The surface this binder covers is formed by helices and their connecting loops in a helix-turn-helix protein from Sphingobacteriaceae. Leucine and valine side chains make a small hydrophobic patch, bordered by glutamates, lysines and accessible backbone. The binder is an antibody Fv. All structures and binding changes described here are computational predictions, not laboratory observations.

Target sequence: MAKKEKKEPIYRIGAILAEQGVKKEVFAGLVGVNSGTVSEWINHKGYPEASRLPKIAEVLNVNRQLLLIETKPKEGKSPAQIKTEEKETR

Starting design: VH: QVQLQESGPGLVKPSETLSLTCTVSGFSISKTSWSWIRQPPGKGLEWIGYITNSGRTNFHSPLKSRVTISVDTSKNQFSLKLSSVTAADTAVYYCAKDEIYENIAGRKLVGFDYWGQGTLVTVSS VL: DIQMTQSPSSLSASVGDRVTITCRASENINNFLAWYQQKQGKAPKLLLYAVSVLADGVPSRFSGSGSGTDYTLTISSLQPEDFATYFCQHSYTNQLTFGQGTKLEIK

The two are predicted to dock like this:
């Protein structure tokens, strides 16, 4: 049986389930998918369809944005922007 | 291993208060919420209410004004009082353990995983 | 309050048959749906919760499916010990209600 390739982590569903102590099978039943599908989401081997995100957020009782792994734009300026500002300020 | 057992009078006069106790063994009463459910003879199931581990209660709306549910953690028991009973309150009364789906923002019941054997309470003059 | 309506109210089937029982909610209950088996003179026993999760000790011939307002309990191969009344129950709101029950009789 071929294993699915690991994908870029985008969703923190697995982390939320662990934080909440929620059984995978109960989450799967409430969302309406099988446990294997949830395992794929947890292990970053599959993504939920975007149309499922409202229900997933409702079942987990979190705002939808909390389903995404939080990132921040890189702070500060690019090396090119820094050099431009240094010339301007003298 | 988890066991629930109802106890209390099997006969109650109209206008009086029905009072039942559920004794829990094999599980700490402070760890989850607990429900009372009743079944009139030959009829379906009616949820009466629950009490949470923090002492919060929630009752079936038509019964709310007559129902009290309380917990005695020292005895590992919870109880039901139903005031001003009539013949319509004749039923088998069950206590039950709530199975809770719990997350950071709240708690939601998903079923009743353990039940007492039930006790018939008859309301008769 | 959300009303739960079961269909059929009763049915007869033979050992080995595939049996289905349906439960319809008057509003969306978002998969907060449990099924119970009650044998005559006994307390109900939890069979399934969250639509499809088998309770401990429940044989795999029992399965559940559905979503929204429509849910189904299936017994894949009926056994003599499955003769009972079956109830669905929602817990989506703080007003929990049961279906009226389905009596399963063996021919």
């Amino acid at each position: 049986m071929a294993k699915k390739e690991k994908k870029e982590p985008i969703y923190r569903i697995g982390a939320i389930l662990a934080e909440q102590g929620v059984k995978k099978e109960v989450f799967a039943g409430l969302v309406g998918v099988n446990s294997g599908t949830v395992s794929e989401w947890i292990n970053h081997k599959g993504y939920p369809e975007a149309s499922r995100l409202p229900k997933i957020a409702e079942v987990l009782n979190v705002n939808r944005q909390l389903l995404l792994i939080e990132t921040k734009p890189k702070e500060g300026k690019s090396p090119a922007q820094i050099k431009t500002e240094e010339k301007e300020t003298r | 291993q988890v066991q629930l057992q109802e106890s209390g009078p099997g006969l109650v006069k109209p206008s009086e208060t029905l009072s039942l106790t559920c004794t829990v063994s094999g599980f700490s009463i402070s760890k989850t919420s607990w429900s009372w459910i009743r079944q009139p003879p030959g009829k379906g199931l009616e949820w009466i209410g629950y009490i949470t581990n923090s002492g919060r209660t929630n009752f079936h709306s038509p019964l709310k004004s007559r129902v009290t549910i309380s917990v005695d953690t020292s005895k590992n028991q919870f109880s039901l009082k139903l005031s001003s009973v009539t013949a319509a309150d004749t039923a088998v009364y069950y206590c039950a353990k709530d199975e809770i789906y719990e997350n950071i923002a709240g708690r939601k019941l998903v079923g009743f995983d353990y039940w007492g054997q039930g006790t018939l309470v008859t309301v008769s003059s | 309050d959300i009303q739960m309506t079961q269909s059929p109210s009763s049915l007869s089937a033979s050992v080995g048959d595939r049996v289905t029982i349906t439960c319809r909610a008057s509003e969306n209950i978002n998969n907060f749906l449990a099924w119970y088996q009650q044998k005559q003179g006994k307390a109900p026993k939890l069979l399934l919760y969250a639509v499809s999760v088998l309770a401990d000790g429940v044989p795999s011939r029992f399965s559940g499916s559905g979503s929204g307002t429509d849910y189904t309990l299936t017994i894949s191969s009926l056994q003599p010990e499955d003769f009972a009344t079956y109830f669905c129950q929602h817990s989506y709101t703080n007003q929990l209600t049961f279906g009226q029950g389905t009596k399963l009789e063996i021919k």

Binder residues carry the label VH or VL and are numbered sequentially along each chain; unlabelled residues belong to the target. Each mutant is made from the current lead, initially the starting design, and compared with it.

The first mutant combines VL N30W in CDR-L1, where asparagine hydrogen-bonds to E58, with VL V53H in CDR-L2, where valine rests against E25. Following these mutations, predicted binding is reduced, and both are dropped. The model cannot place this mutant reliably. Either ring might crowd the interface, but their effects cannot be separated.

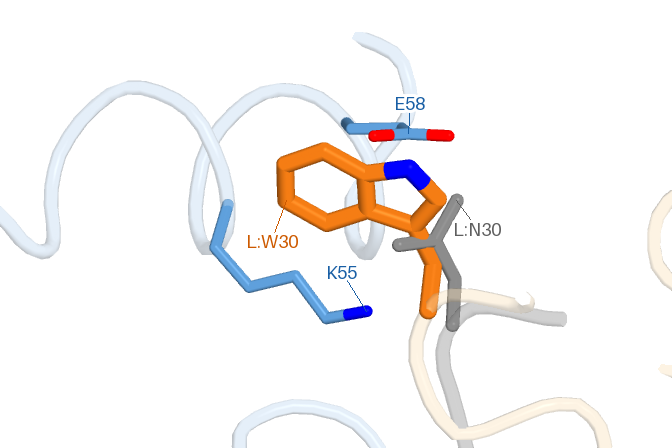
VL N30W is shown with the old side chain in gray, the new one in orange, and target residues K55 and E58 in blue. Throughout, dashed lines are the polar contacts of just the one model drawn; the description keeps to bonds found in a majority of the models.

VH Y101R replaces a CDR-H3 tyrosine that touches V22, V26, L30 and V59 and hydrogen-bonds to the V59 backbone. Put simply, the binder is predicted to stick about as before, so tyrosine stays. Arginine keeps only the V26 contact, and VH N103 loses its own bond to the V59 backbone. New packing of VL N30 against K55 and VL Y92 against E58 may compensate.

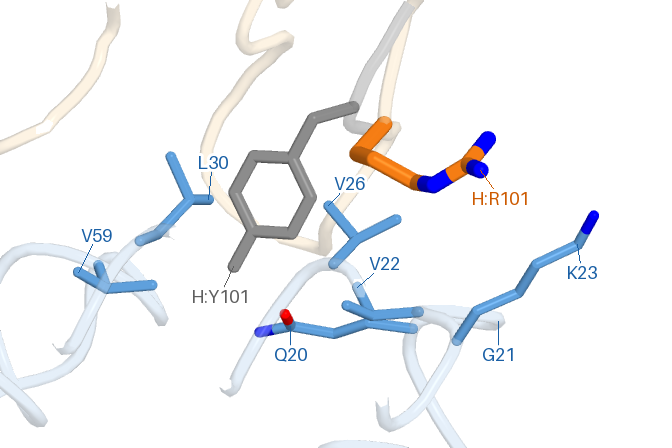
VH Y101R is shown with target residues including V22, V26, L30 and V59.

VH E99Y changes a glutamate that grazes K23, while the accompanying VL A55G changes an alanine with no persistent target contact. Together they leave modelled binding essentially as it is, and neither is kept. Tyrosine also only grazes K23 and glycine engages nothing, while VH N103 loses its V59 bond and VH I104 leaves Q20.

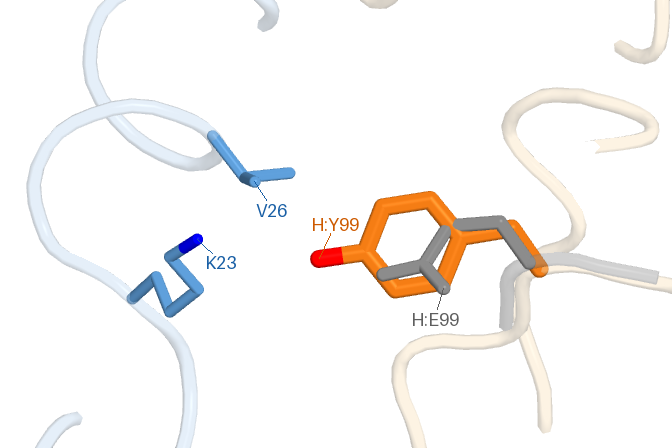
VH E99Y is shown with target residues K23 and V26.

VL F32A removes a CDR-L1 ring that lies against L30. In the model, this renders the binder less sticky toward the target, and phenylalanine stays. No dependable bound structure emerges, but a methyl group is presumably too small to cover the leucine.

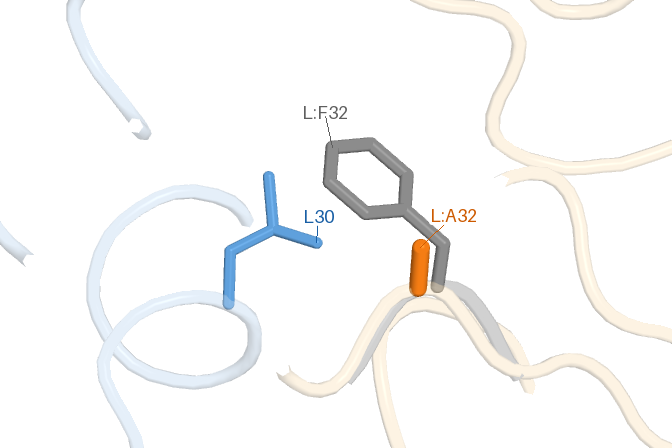
VL F32A is shown with target residue L30.

VL Y49L alters a framework tyrosine in contact with V26. By prediction, it probably makes no difference to binding, and it is set aside. Leucine still meets V26, suggesting that an aliphatic side chain can serve here. CDR-H3 gains a contact with N61 but gives up others with Q20, V26 and the V59 backbone.

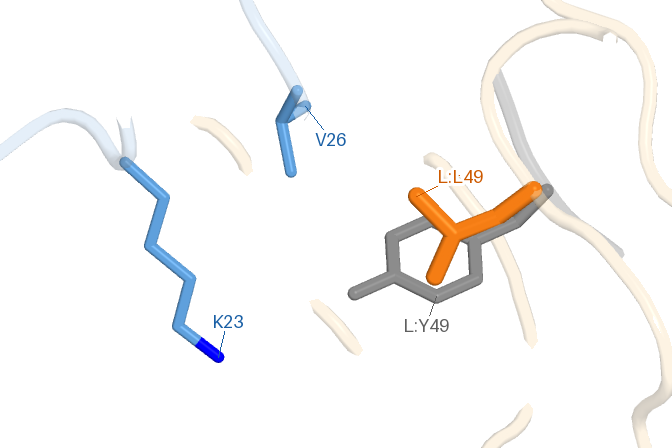
VL Y49L is shown with target residues K23 and V26.

VL V53R puts a positive charge in place of the valine touching E25. Following this mutation, computed binding is reduced, so valine remains. The bound arrangement is too uncertain to show any salt bridge. Both mutants with a larger, more polar residue here fare worse, which hints that compactness matters more than charge pairing.

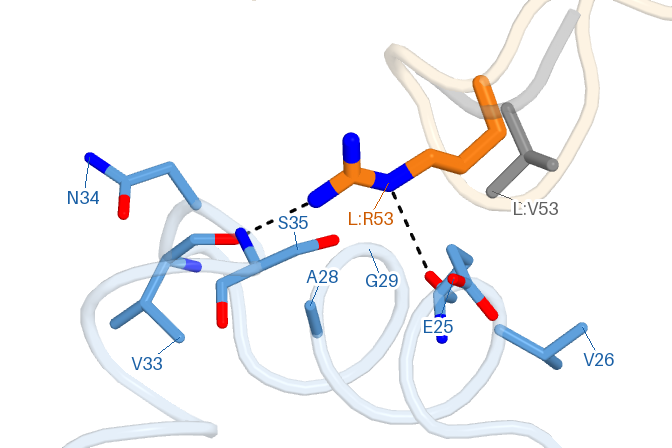
VL V53R is shown with target residues including E25, V26 and G29.

VH A105Q lengthens a CDR-H3 alanine that touches N61. Put simply, the mutant is expected to stick about as tightly as the current lead, which stands. Glutamine keeps the contact and bonds to the N61 backbone, and VL N30 gains a hydrogen bond to K55, but VH I104 leaves Q20. Exposed hydrogen bonds often earn little because they replace bonds to water.

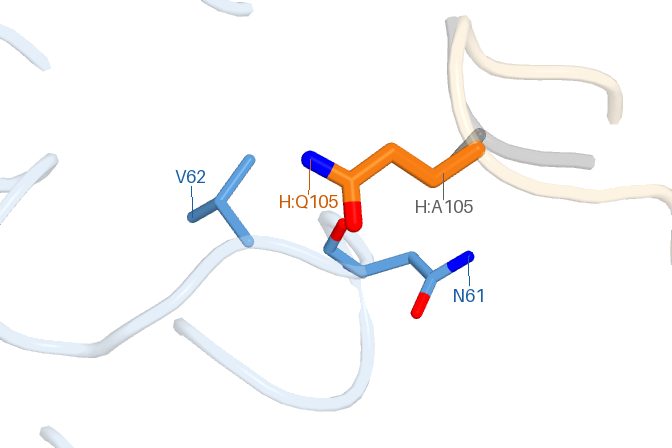
VH A105Q is shown with target residues N61 and V62.

The next mutant pairs VH I100S, at a position without lasting target contact, with VL Y92W, at a CDR-L3 tyrosine hydrogen-bonded to E58. These mutations strengthen predicted binding, and the pair enters the current lead. Tryptophan lies against E58, serine makes no lasting contact, and VH N103 loses its V59 bond. The broad indole may cover the glutamate's methylene groups well, although this mutant cannot apportion the credit.

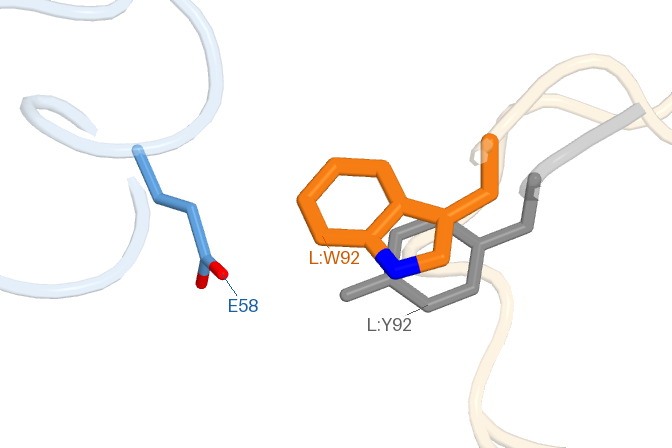
VL Y92W is shown with target residue E58.

VL F32L and VL Y49F together trim the residues touching L30 and V26, respectively. They render the modelled binder less sticky and are discarded. Both contacts survive, so the contact pattern does not explain the loss. Since VL position 49 tolerates leucine in the starting design, the missing ring at VL position 32 is the likelier cause, though unproven.

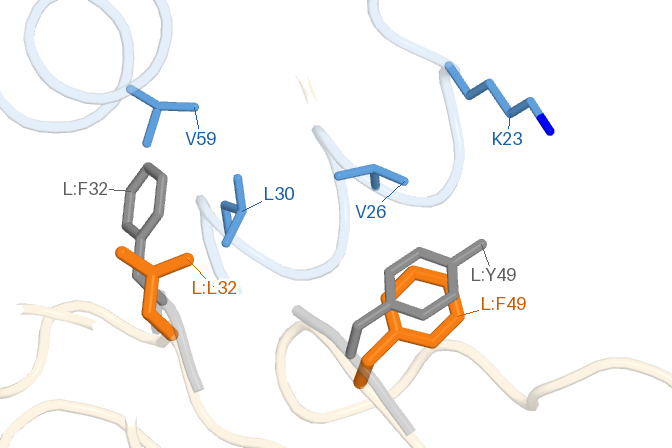
VL F32L and VL Y49F are shown with target residues K23, V26, L30 and V59.

VL N30R replaces an asparagine that, in the current lead, rests against K55. According to the model, it probably improves binding, and it is carried forward. Arginine lies along E58 and forms a salt bridge with it. Its reach and positive charge plausibly suit this acidic edge of the patch.

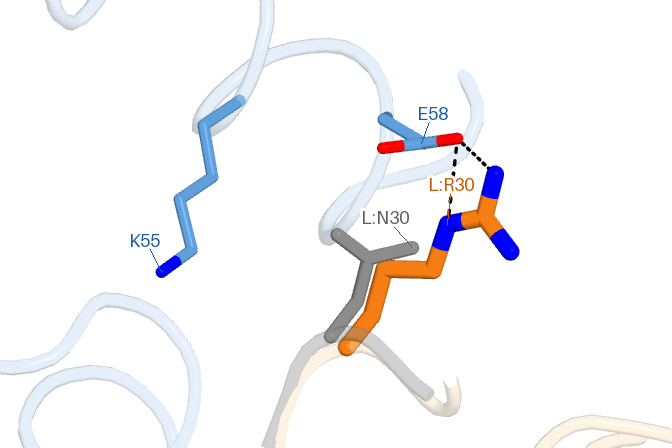
VL N30R is shown with target residues K55 and E58.

VL N31Y changes the neighbouring asparagine, which touches L30 and hydrogen-bonds to the backbone of G29 and L30. Following this mutation, predicted binding is greatly reduced, and asparagine is retained. The model finds no reliable placement for the mutant. A small amide suits backbone groups at a helix end, and a bulky phenol is unlikely to reproduce that geometry.

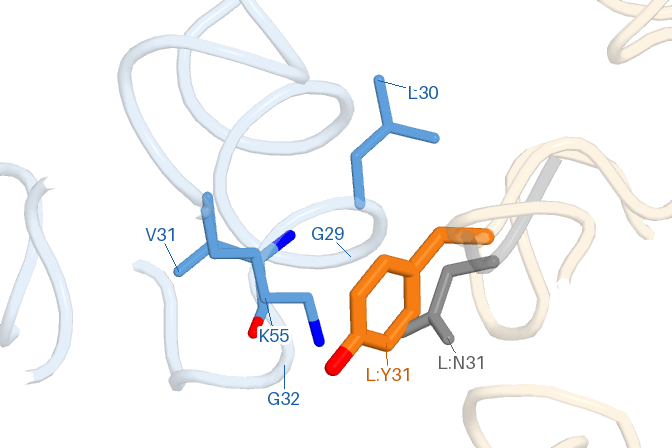
VL N31Y, laid onto the earlier design's pose, is shown with target residues G29, L30, V31, G32 and K55.

VL W92Y restores tyrosine where tryptophan covers E58. Put simply, the binder is predicted to stick far less tightly, so tryptophan stays. Tyrosine now only brushes E58. Because VH S100 is unchanged, this isolates the value of the indole, at least alongside VL R30, and its larger surface is the likely reason.

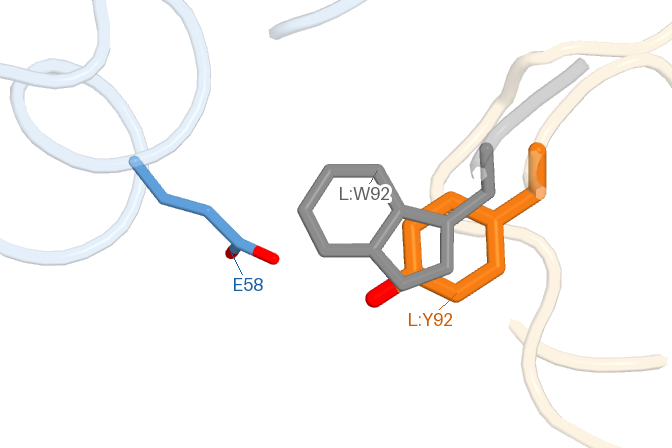
VL W92Y is shown with target residue E58.

VH L109I moves the branch point of a CDR-H3 side chain that has no consistent target contact. This mutation strengthens computed binding and joins the current lead. Isoleucine has no consistent contact either, so the interface offers no direct explanation. Branching nearer the backbone might favor a useful loop conformation.

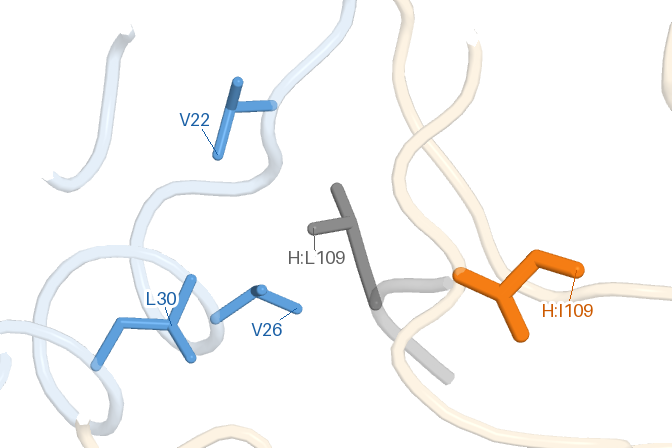
VH L109I is shown with target residues V22, V26 and L30.

VH Y101P replaces the tyrosine that now touches Q20, V22 and L30 while bonding to the V59 backbone. In the prediction, this renders the binder much less sticky, and it is rejected. Proline holds no steady contact, the backbone-to-backbone bond between VH E102 and Q20 disappears, and VH N103 leaves N61. Proline may distort the loop as well as vacate the patch.

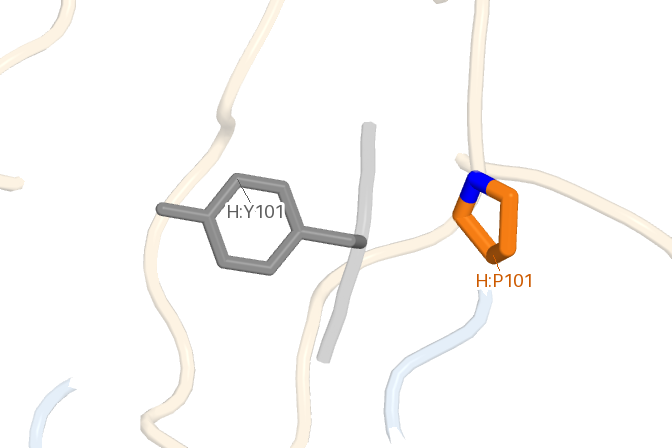
VH Y101P is shown with the old binder laid onto the new pose and no target residue close enough to draw.

VH N103Q extends an asparagine touching Q20 and N61, while VL N31S shortens the one bonded to the G29 and L30 backbone. The pair probably impairs binding, by a large computed margin, and neither is kept. Glutamine only skims Q20, serine touches L30 without the hydrogen bonds, and VH Y101 loses L30. Side-chain length may matter at both sites, but the blame cannot be divided.

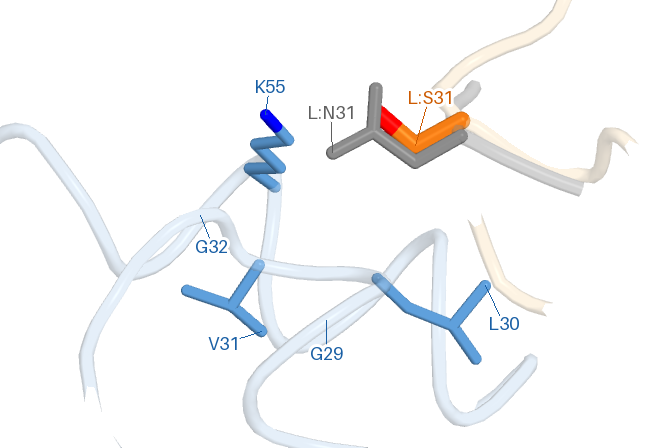
VL N31S is shown with target residues G29, L30, V31, G32 and K55.

VH R56K, at a CDR-H2 position with no regular target contact, comes with VL F32Y, which adds a hydroxyl to the ring against L30. Following these mutations, predicted binding is essentially unaltered, and the current lead stands. Lysine remains unengaged and tyrosine still covers L30, consistent with the ring being what counts.

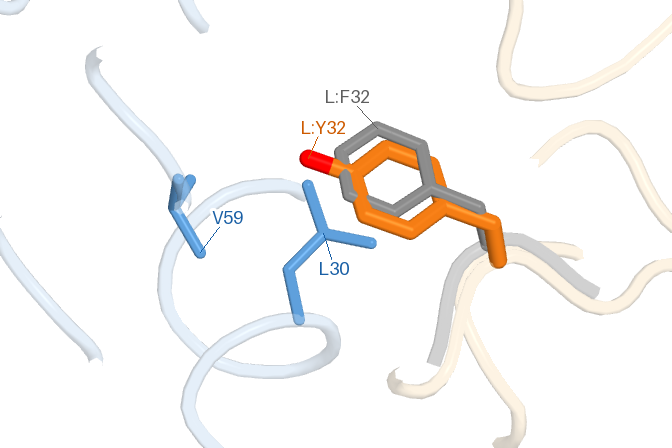
VL F32Y is shown with target residues L30 and V59.

VH Y101S keeps a hydroxyl but removes the ring that meets Q20, V22 and L30. Put simply, this is predicted to make the binder stick far less tightly, and tyrosine remains. Serine bonds to the backbone of G21 instead of V59, VH E102 loses its Q20 bond, and VH N103 leaves N61. Since arginine is tolerated in the starting design, whereas proline and serine are costly in the current lead, the position appears to need size and reach.

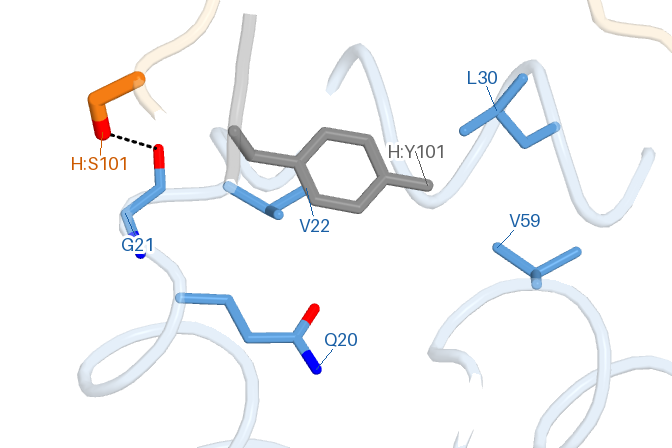
VH Y101S is shown with target residues Q20, G21, V22, L30 and V59.

VH I109L restores leucine at a site without steady target contact, together with VL F32Y at the ring touching L30. These mutations greatly weaken modelled binding and are dropped. Tyrosine keeps L30 and leucine stays unengaged, but VH V110 gains contact with L30 and VH E102 loses its Q20 bond. Given the apparent tolerance of VL F32Y earlier, a loop shift caused by VH I109L is the likelier explanation.

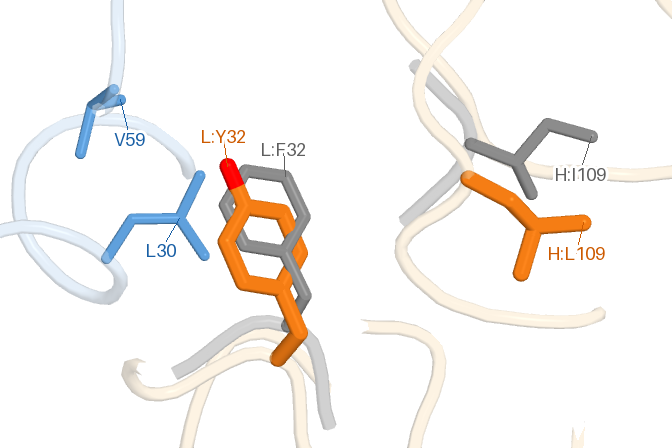
VL F32Y and VH I109L are shown with target residues L30 and V59.

The best design overall carries VH I100S, VH L109I, VL N30R and VL Y92W. It is predicted to bind far better than the starting design, and its interface is modelled with confidence.

Final design: VH: QVQLQESGPGLVKPSETLSLTCTVSGFSISKTSWSWIRQPPGKGLEWIGYITNSGRTNFHSPLKSRVTISVDTSKNQFSLKLSSVTAADTAVYYCAKDESYENIAGRKIVGFDYWGQGTLVTVSS VL: DIQMTQSPSSLSASVGDRVTITCRASENIRNFLAWYQQKQGKAPKLLLYAVSVLADGVPSRFSGSGSGTDYTLTISSLQPEDFATYFCQHSWTNQLTFGQGTKLEIK

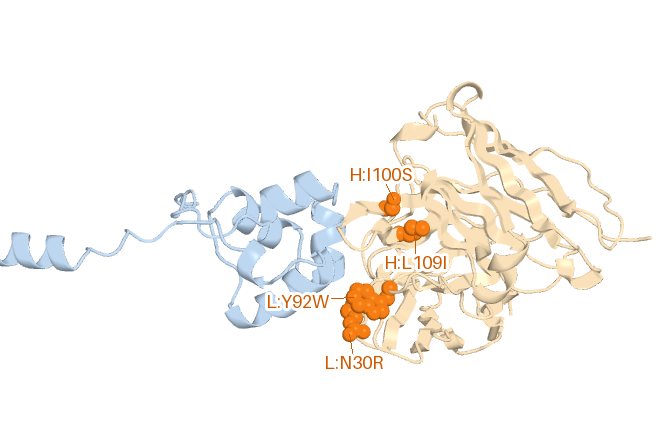
The whole final complex is shown with the target in pale blue, the binder in pale orange, and side chains that differ from the start as orange spheres.

Against this target, the predictions favor large side chains over the hydrophobic patch: tyrosine at VH 101, reaching V22, L30 and the V59 backbone, and an aromatic ring at VL 32 against L30. VL Y49, VL A50 and VH V110 cover V26. At the rim, they favor asparagine at VL 31 for the G29 and L30 backbone, and arginine at VL 30 with tryptophan at VL 92 to pair with and cover E58. CDR-H3 adds a salt bridge from VH E99 to K23, a backbone bond from VH E102 to Q20, and contacts from VH N103 to Q20 and N61, with isoleucine at VH 109 perhaps supporting the loop.

The predictions argue against small residues or proline at VH 101, losing the ring at VL 32, replacing VL N31, shrinking VL W92, and putting a large polar residue at VL 53 merely because E25 is near. Extra hydrogen bonds at the edge bring no assured gain.